# Reshaping a minibinder against a bacterial thioesterase superfamily protein

The starting design was a 64-residue minibinder that laid its first and third helices, and the loop after helix 1, against a bacterial thioesterase superfamily protein. Every structure and binding effect described here was computed, and none was measured.

Target sequence: MTDLPDVSAMNEFQRGTLADTLGISFTEVSLDRVVATMPVERKVHQPFGLLHGGASVVLAESLASVAGWANVMHNNQLVVGVEINANHLRSIRSGVVTGVATPLHRGRRTQVWEVRISDEQDRLICVSRCTVAVVDAEA

Starting binder: SDSDDERVDKMADRFFKSFKNKKFSEEEQKEVKKRARRFRKKFKATDVELRAFIFRYLLFLARN

The predicted pose of the binder on its target:
């Protein structure tokens, strides 16, 4: 049995931070897979009413950060973002998007996560790769 | 103040409920609240910092 926190505890931990502000809600947290949703509403729209690409990047970074942390928390370690890139493949105005993080590389000091964000019809909205660095928790 | 202590306690209570696969004893919950109140006052912690403190302490308790 892994000692990962419940999804509800992860969402409570995120309260009052950027992820919470955008309505990001985690639905699955495991060593190899992290899933979260984000509603597409006014607060994440760009001026023409489409989902802001930057909001998708926040979702991707949040997923990669939780996924990276889940893999190192047992060692009293944390992760910090180093690089993120994203390709925005489909415009959307409403509904809920789902992001899924899966590992590309899990090294001692560096991890790379792929994040795929899809609409309610499972059409790809955004694909991202995020690099995080593993750091020791503050003593 | 008493009202700030109530806010700290409510925050801790939400966390206890959010750990659905672990029940913290009354003694553990009392200790978490005591430490959280002390942390809040000593460091003038923001709500975000307080949530992080409570979360990390509960993770520690859940491992033991």
């Amino acid at each position: 049995m892994t000692d990962l926190p419940d999804v509800s505890a992860m969402n409570e931990f995120q309260r009052g931070t950027l992820a919470d502000t955008l309505g990001i809600s985690f639905t699955e947290v495991s060593l190899d897979r992290v899933v979260a949703t984000m509603p597409v509403e006014r607060k994440v729209h760009q001026p023409f009413g489409l989902l802001h690409g930057g909001a998708s990047v926040v979702l991707a970074e949040s997923l990669a950060s939780v996924a990276g942390w889940a893999n190192v928390m047992h060692n009293n370690q944390l992760v910090v973002g180093v690089e993120i890139n994203a390709n925005h493949l489909r415009s959307i105005r409403s509904g809920v998007v789902t992001g899924v993080a899966t590992p590309l590389h899990r090294g001692r000091r560096t991890q790379v996560w792929e994040v795929r964000i899809s609409d309610e019809q499972d059409r790809l909205i955004c694909v991202s790769r995020c690099t995080v660095a593993v750091v020791d928790a503050e003593a | 103040s008493d009202s700030d202590d109530e806010r700290v306690d409510k925050m801790a209570d939400r966390f206890f409920k959010s750990f659905k696969n672990k029940k913290f004893s009354e003694e553990e919950q009392k200790e978490v609240k005591k430490r959280a109140r002390r942390f809040r006052k000593k460091f003038k912690a923001t709500d975000v910092e307080l949530r992080a403190f409570i979360f990390r302490y509960l993770l520690f308790l859940a491992r033991n």

The binder's helix 1 ran along target Ser8, Ala9, Glu12 and Phe13, while the loop reached target Asp6. Helix 3 covered a hydrophobic patch that included target Pro5, Met10, Trp69 and Met73. Each step below altered the best design so far, called the parent, and all changes were made to the binder.

## Step 1: p.Arg14Met/p.Phe55His/p.Leu59Glu

Arg14 formed a salt bridge with target Glu12, while Phe55 and Leu59 covered the hydrophobic patch. With these changes, the predicted verdict for binding was severe impairment.

The variant could not be placed reliably. Losing a charge pair and putting polar groups against a greasy surface could both have contributed.

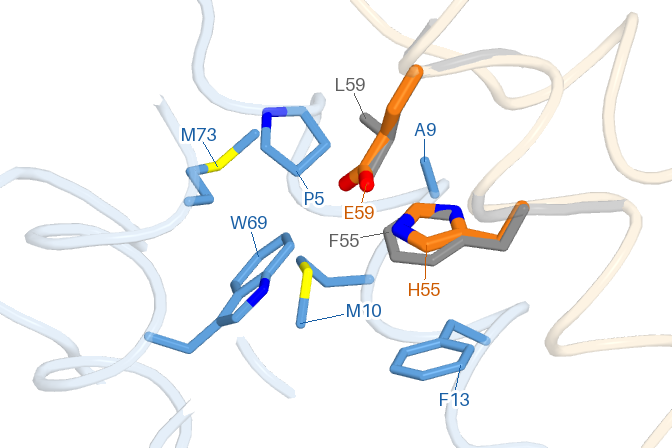
Changes p.Phe55His/p.Leu59Glu overlaid on the parent's pose, with old side chains gray, new ones orange, and target residues, including Pro5, Phe13 and Trp69, blue. In every panel, a dashed line is a polar contact in that particular model; the discussion ignores those that don't recur across predictions.

## Step 2: p.Phe15Tyr/p.Ser18Ala/p.Arg63Ala

Phe15 touched target Glu12 and Phe13, Ser18 met target Ser8 and Ala9, and Arg63 hydrogen-bonded to target Asn76 and the Met73 backbone. The computed consequence was weakened binding.

No dependable pose emerged, so contacts could not explain the loss.

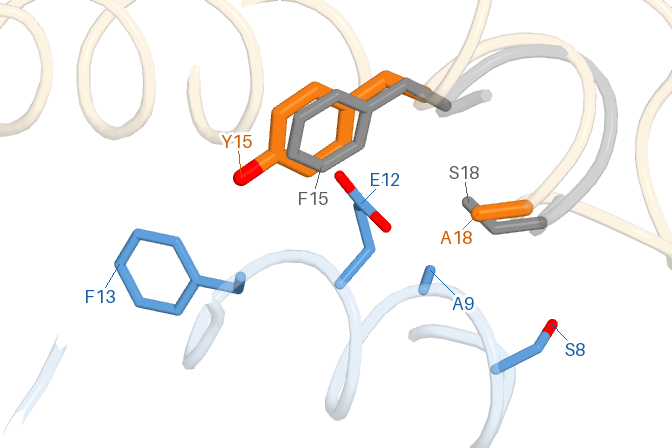
Changes p.Ser18Ala/p.Phe15Tyr beside target Ser8, Ala9, Glu12 and Phe13.

## Step 3: p.Ser18Arg

Ser18 nestled against target Ser8 and Ala9, hydrogen-bonding to both through its backbone. For this binder, arginine was predicted to hinder binding greatly.

The binder's position became uncertain. Where backbones approach so closely, a long side chain probably lacks room.

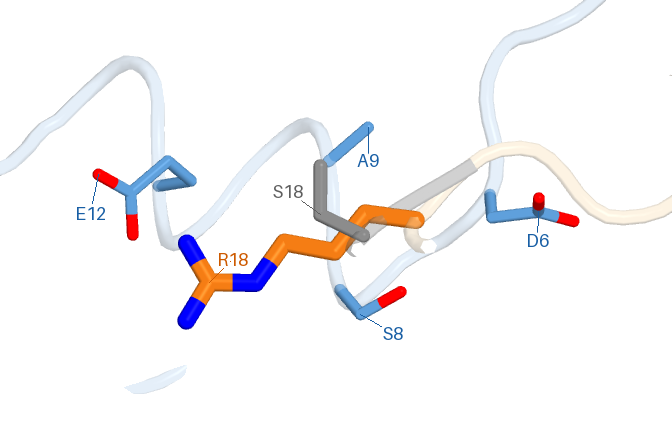
Change p.Ser18Arg overlaid on the parent's pose, near target Ser8 and Ala9.

## Step 4: p.Lys20Arg/p.Arg51Met

Lys20's backbone hydrogen-bonded to target Asp6, while Arg51 lay against target Arg15 and bonded to its backbone. With both changes introduced, binding was expected to weaken sharply.

No convincing arrangement was found. Methionine's side chain cannot donate arginine's hydrogen bond, a plausible cost, although neither change was tested alone.

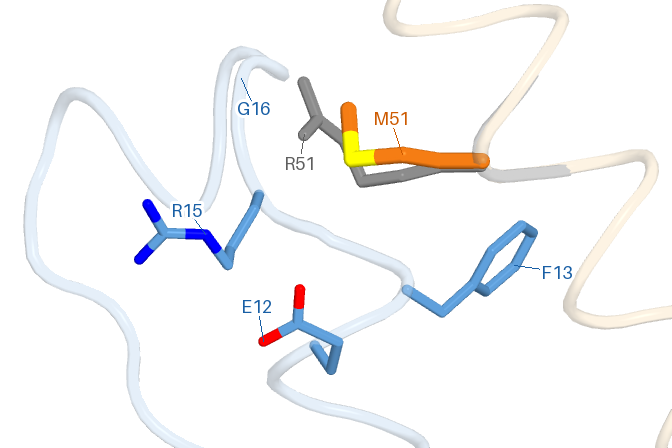
Change p.Arg51Met overlaid on the parent's pose, near target Arg15 and Gly16.

## Step 5: p.Phe15Ile/p.Val48Met/p.Phe55Trp

Phe15 leaned on target Glu12 and Phe13, Val48 on target Thr17, and Phe55 on the hydrophobic patch. The model said these changes greatly weakened the interface.

The pose was unresolved. All the replacements were hydrophobic, which suggested that shape mattered too.

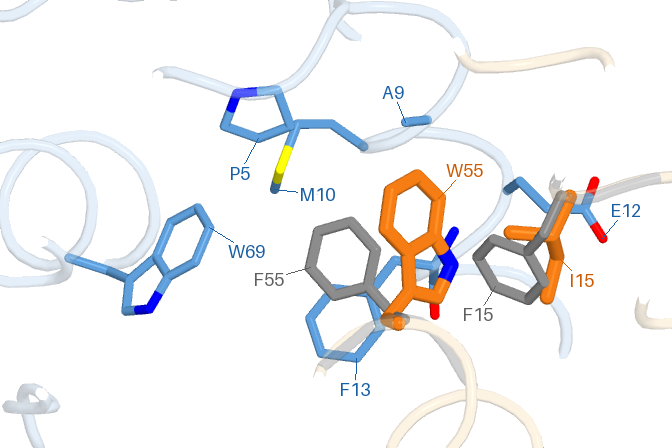
Changes p.Phe55Trp/p.Phe15Ile overlaid on the parent's pose, near target Glu12, Phe13 and Trp69.

## Step 6: p.Ser18Thr/p.Phe19Met/p.Arg63Thr

Ser18 adjoined target Ser8 and Ala9, Phe19 touched that same alanine, and Arg63 bonded to target Met73 and Asn76. The computed verdict for binding was heavy impairment.

There was no trustworthy pose to inspect. Branched threonine may have crowded position 18, but the other changes could equally have been responsible.

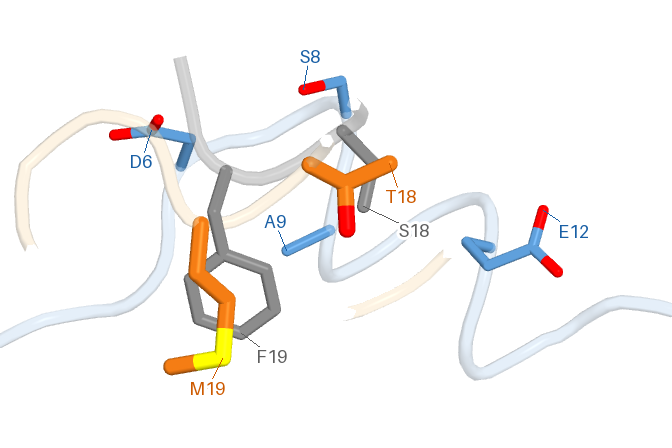
Changes p.Ser18Thr/p.Phe19Met beside target Asp6, Ser8 and Ala9.

## Step 7: p.Phe15Trp/p.Phe19Trp/p.Arg51Asn

Phe15 contacted target Glu12 and Phe13, Phe19 met target Ala9, and Arg51 reached target Arg15. The predicted consequence was much weaker binding.

The variant found no clear seat. The larger rings may have fitted poorly, or asparagine may have been too short to reach the target backbone.

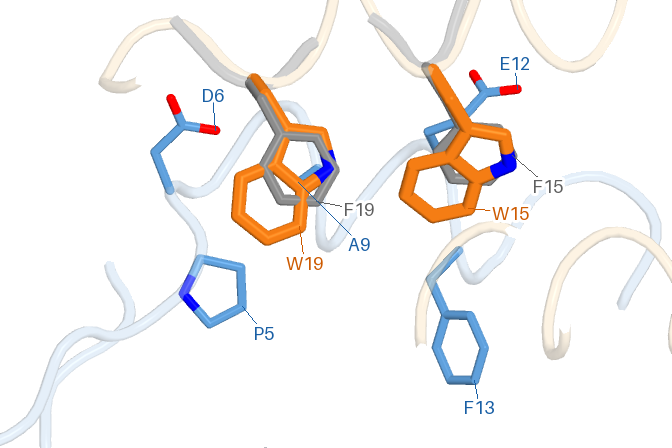
Changes p.Phe15Trp/p.Phe19Trp beside target Ala9, Glu12 and Phe13.

## Step 8: p.Phe55Leu

Phe55 sat among target Pro5, Ala9, Met10, Phe13 and Trp69. For this binder, leucine severely hindered predicted binding.

This change alone left the placement in doubt. Leucine is hydrophobic but smaller, and probably could not replace a flat ring among aromatic neighbors.

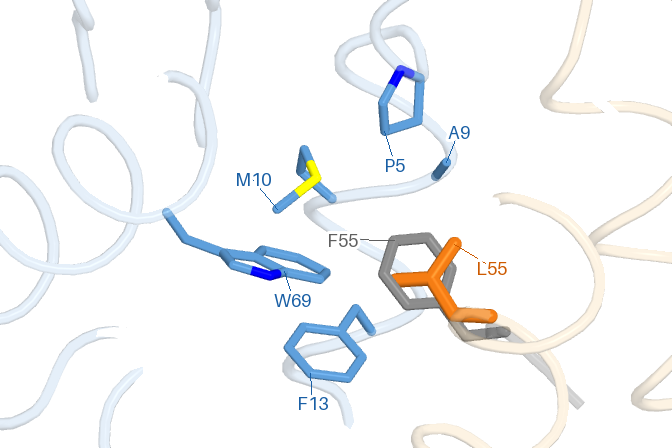
Change p.Phe55Leu among target Pro5, Ala9, Met10, Phe13 and Trp69.

## Step 9: p.Ser18Ala/p.Asn21Ser

Ser18 lay against target Ser8 and Ala9, while Asn21 rested on target Asp6 and hydrogen-bonded to it. With this pair introduced, binding was expected to improve, and the variant became the parent.

Ala18 kept the backbone bonds and close packing, and Ser21 kept the bonds to target Asp6 without resting on it. Small side chains may have suited this tight spot, though the contacts did not clearly explain the gain. Alanine's presence here hinted that step 2 had suffered from its other changes.

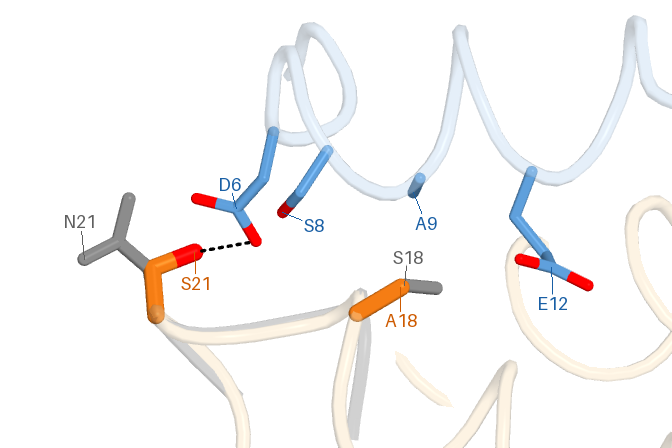
Changes p.Ser18Ala/p.Asn21Ser beside target Asp6, Ser8 and Ala9.

## Step 10: p.Phe19Asp

Phe19, in the loop, covered target Ala9. The model said aspartate weakened the interface drastically.

No reliable pose remained. A short, charged side chain was probably a poor partner for alanine's methyl group.

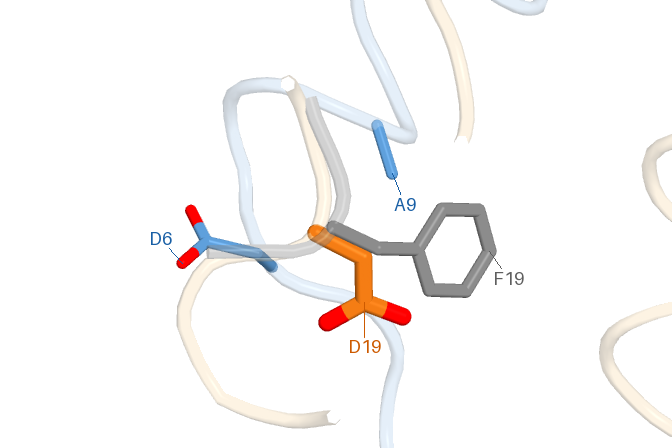
Change p.Phe19Asp beside target Asp6 and Ala9.

## Step 11: p.Met11Ile/p.Ala62Lys/p.Arg63Asn

Met11 in helix 1 and Ala62 in helix 3 had no lasting target contacts, while Arg63 in this parent touched target His74. The predicted verdict for binding was improvement, and all three changes were carried forward.

Lys62 formed a salt bridge with target Asp3 and hydrogen-bonded to the target's Leu4 backbone. Asn63 grazed target Asp3, and Ile11 stayed out of regular contact. The new hold on this acidic loop plausibly helped, although no change was isolated.

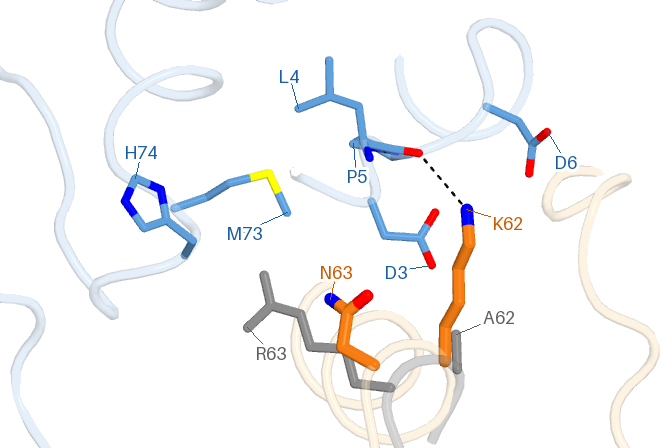
Changes p.Ala62Lys/p.Arg63Asn near target Asp3, Leu4, Asp6 and His74.

## Step 12: p.Arg51Glu

Arg51 lay against target Arg15 and bonded to its backbone, despite their like charges. The modelled consequence was greatly weakened binding.

Glu51 only brushed target Phe13 and Arg15. Contacts shifted elsewhere too: binder Arg14 gained packing with target Arg15, for instance, while binder Phe55 lost target Met10. Arginine's reach and hydrogen bond apparently outweighed any benefit from opposite charges.

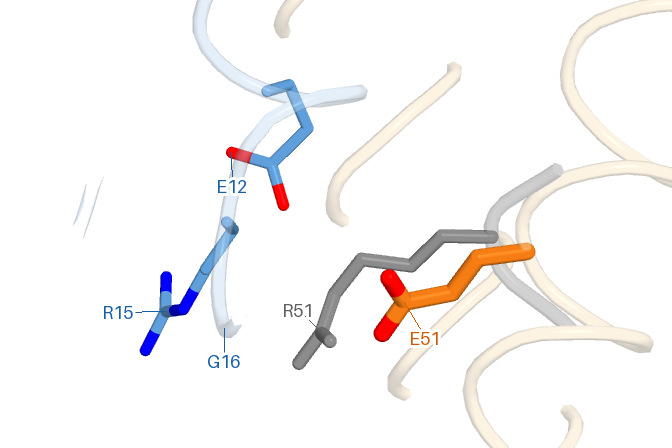
Change p.Arg51Glu beside target Glu12, Arg15 and Gly16.

## Step 13: p.Phe55Gln/p.Leu59Gln

Phe55 occupied the hydrophobic patch, with Leu59 alongside on target Pro5, Trp69 and Met73. For this binder, the glutamines were predicted to hinder binding badly.

The complex had no well-defined arrangement. As in step 1, polar groups probably suited this surface poorly.

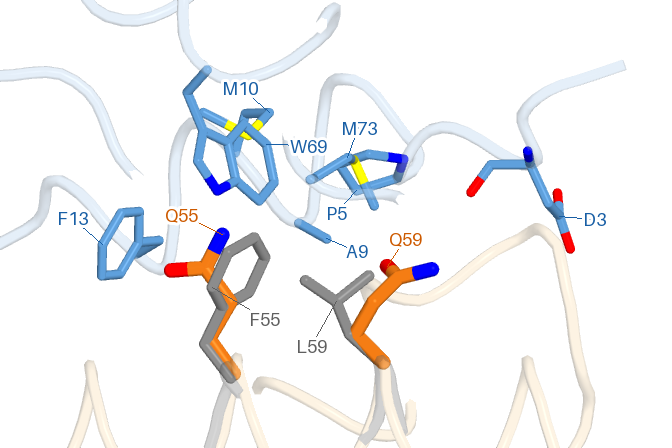
Changes p.Phe55Gln/p.Leu59Gln overlaid on the parent's pose, near target Pro5, Phe13, Trp69 and Met73.

## Step 14: p.Arg56Phe

Arg56, in helix 3, made no consistent contact with the target. With phenylalanine introduced, binding was expected to improve, and this design became the parent.

Phe56 settled against target Phe13 and Trp69, which binder Phe55 also touched. The added ring likely extended the aromatic cluster and buried more nonpolar surface.

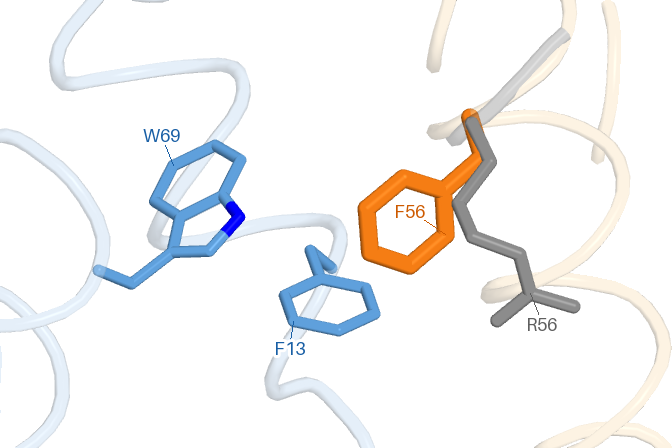
Change p.Arg56Phe beside target Phe13 and Trp69.

## Step 15: p.Phe19Asn/p.Ser21Tyr

Phe19 rested on target Ala9, and Ser21 hydrogen-bonded to target Asp6. The model said these changes left the interface far weaker.

Asn19 merely skimmed target Asp6 and Ala9. Tyr21 leaned on that aspartate and kept its backbone bond, but the side-chain bond was gone. Either loss could have mattered.

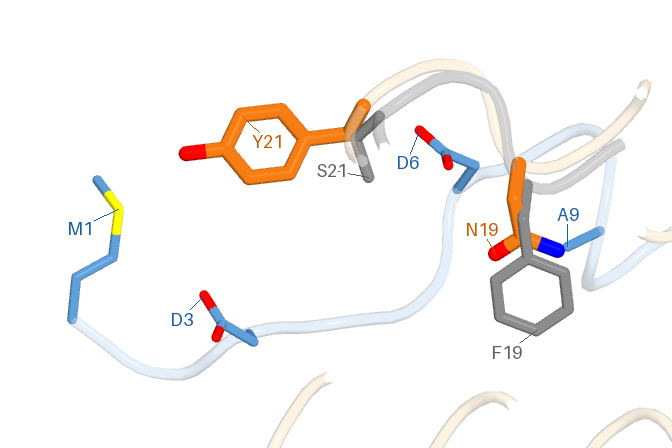
Changes p.Ser21Tyr/p.Phe19Asn near target Asp3, Asp6 and Ala9.

## Step 16: p.Ala18Asn/p.Ser21Arg

Ala18 fitted against target Ser8 and Ala9, while Ser21 bonded to target Asp6. The computed verdict for binding was severe impairment.

Arg21 gained a salt bridge with target Asp6 and a bond to the target's Leu4 backbone. Asn18 kept its backbone bonds but lost packing against target Ala9. Extra bulk at either position may have cost more than the new bonds returned.

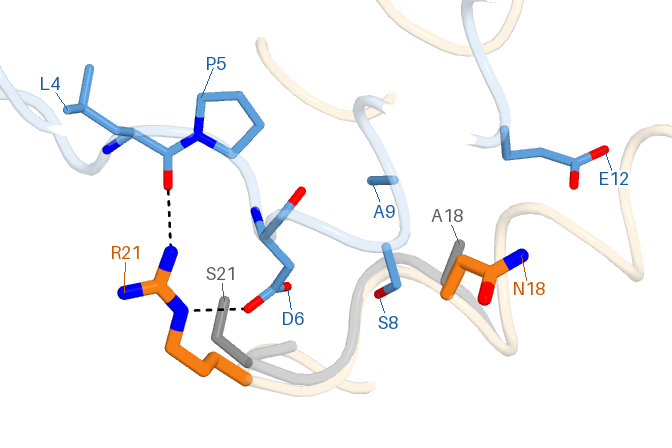
Changes p.Ala18Asn/p.Ser21Arg near target Leu4, Asp6, Ser8 and Ala9.

## Step 17: p.Phe19Pro/p.Phe55Arg/p.Asn63Ser

Phe19 touched target Ala9, Phe55 filled the hydrophobic patch, and Asn63 now bonded to the target's Asp3 backbone. The predicted consequence was far weaker binding.

No credible pose was obtained. Proline may have distorted the loop, and arginine's charge was probably costly to bury.

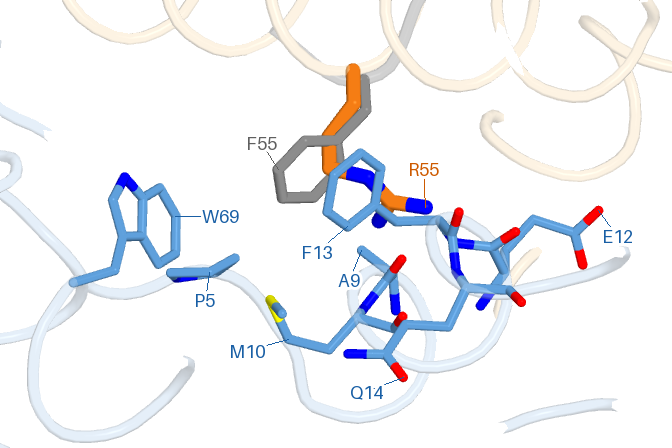
Change p.Phe55Arg overlaid on the parent's pose, near target Met10, Phe13 and Trp69.

## What this target wants from a binder

The best design came from step 14 and carried p.Met11Ile/p.Ser18Ala/p.Asn21Ser/p.Arg56Phe/p.Ala62Lys/p.Arg63Asn. Its predicted binding was far better than the starting design's, and its interface was modelled with confidence.

Final binder: SDSDDERVDKIADRFFKAFKSKKFSEEEQKEVKKRARRFRKKFKATDVELRAFIFFYLLFLKNN

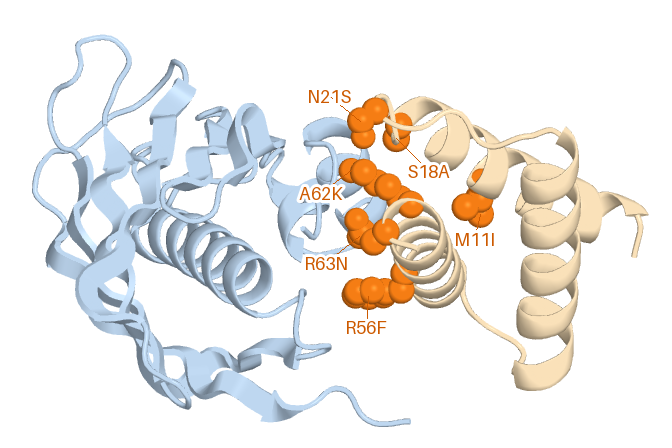
The final complex, with the target pale blue, the binder pale orange, and side chains that differ from the start as orange spheres.

The predictions favored a hydrophobic center, with binder Phe55 and Phe56 against target Phe13 and Trp69, and binder Leu59 alongside. They also favored keeping binder Phe19 over target Ala9. Binder Arg14, Phe15 and Val48 stayed in contact, but were never tested individually.

Around that center, the preferred binder had small residues, Ala18 and Ser21, where its backbone approached target Asp6, Ser8 and Ala9. Long hydrogen-bond donors served the edges: binder Arg51 reached the target's Arg15 backbone, while binder Lys62 reached the target's Leu4 backbone and, in the final model, paired with target Asp6.

The predictions argued against bulk at binder position 18, polar replacements at 19, 55 or 59, charge reversal at 51, and even leucine at 55, though some of that evidence came from combined changes. Overall, they favored preserving the close fit and adding contacts from neighboring positions that had made none.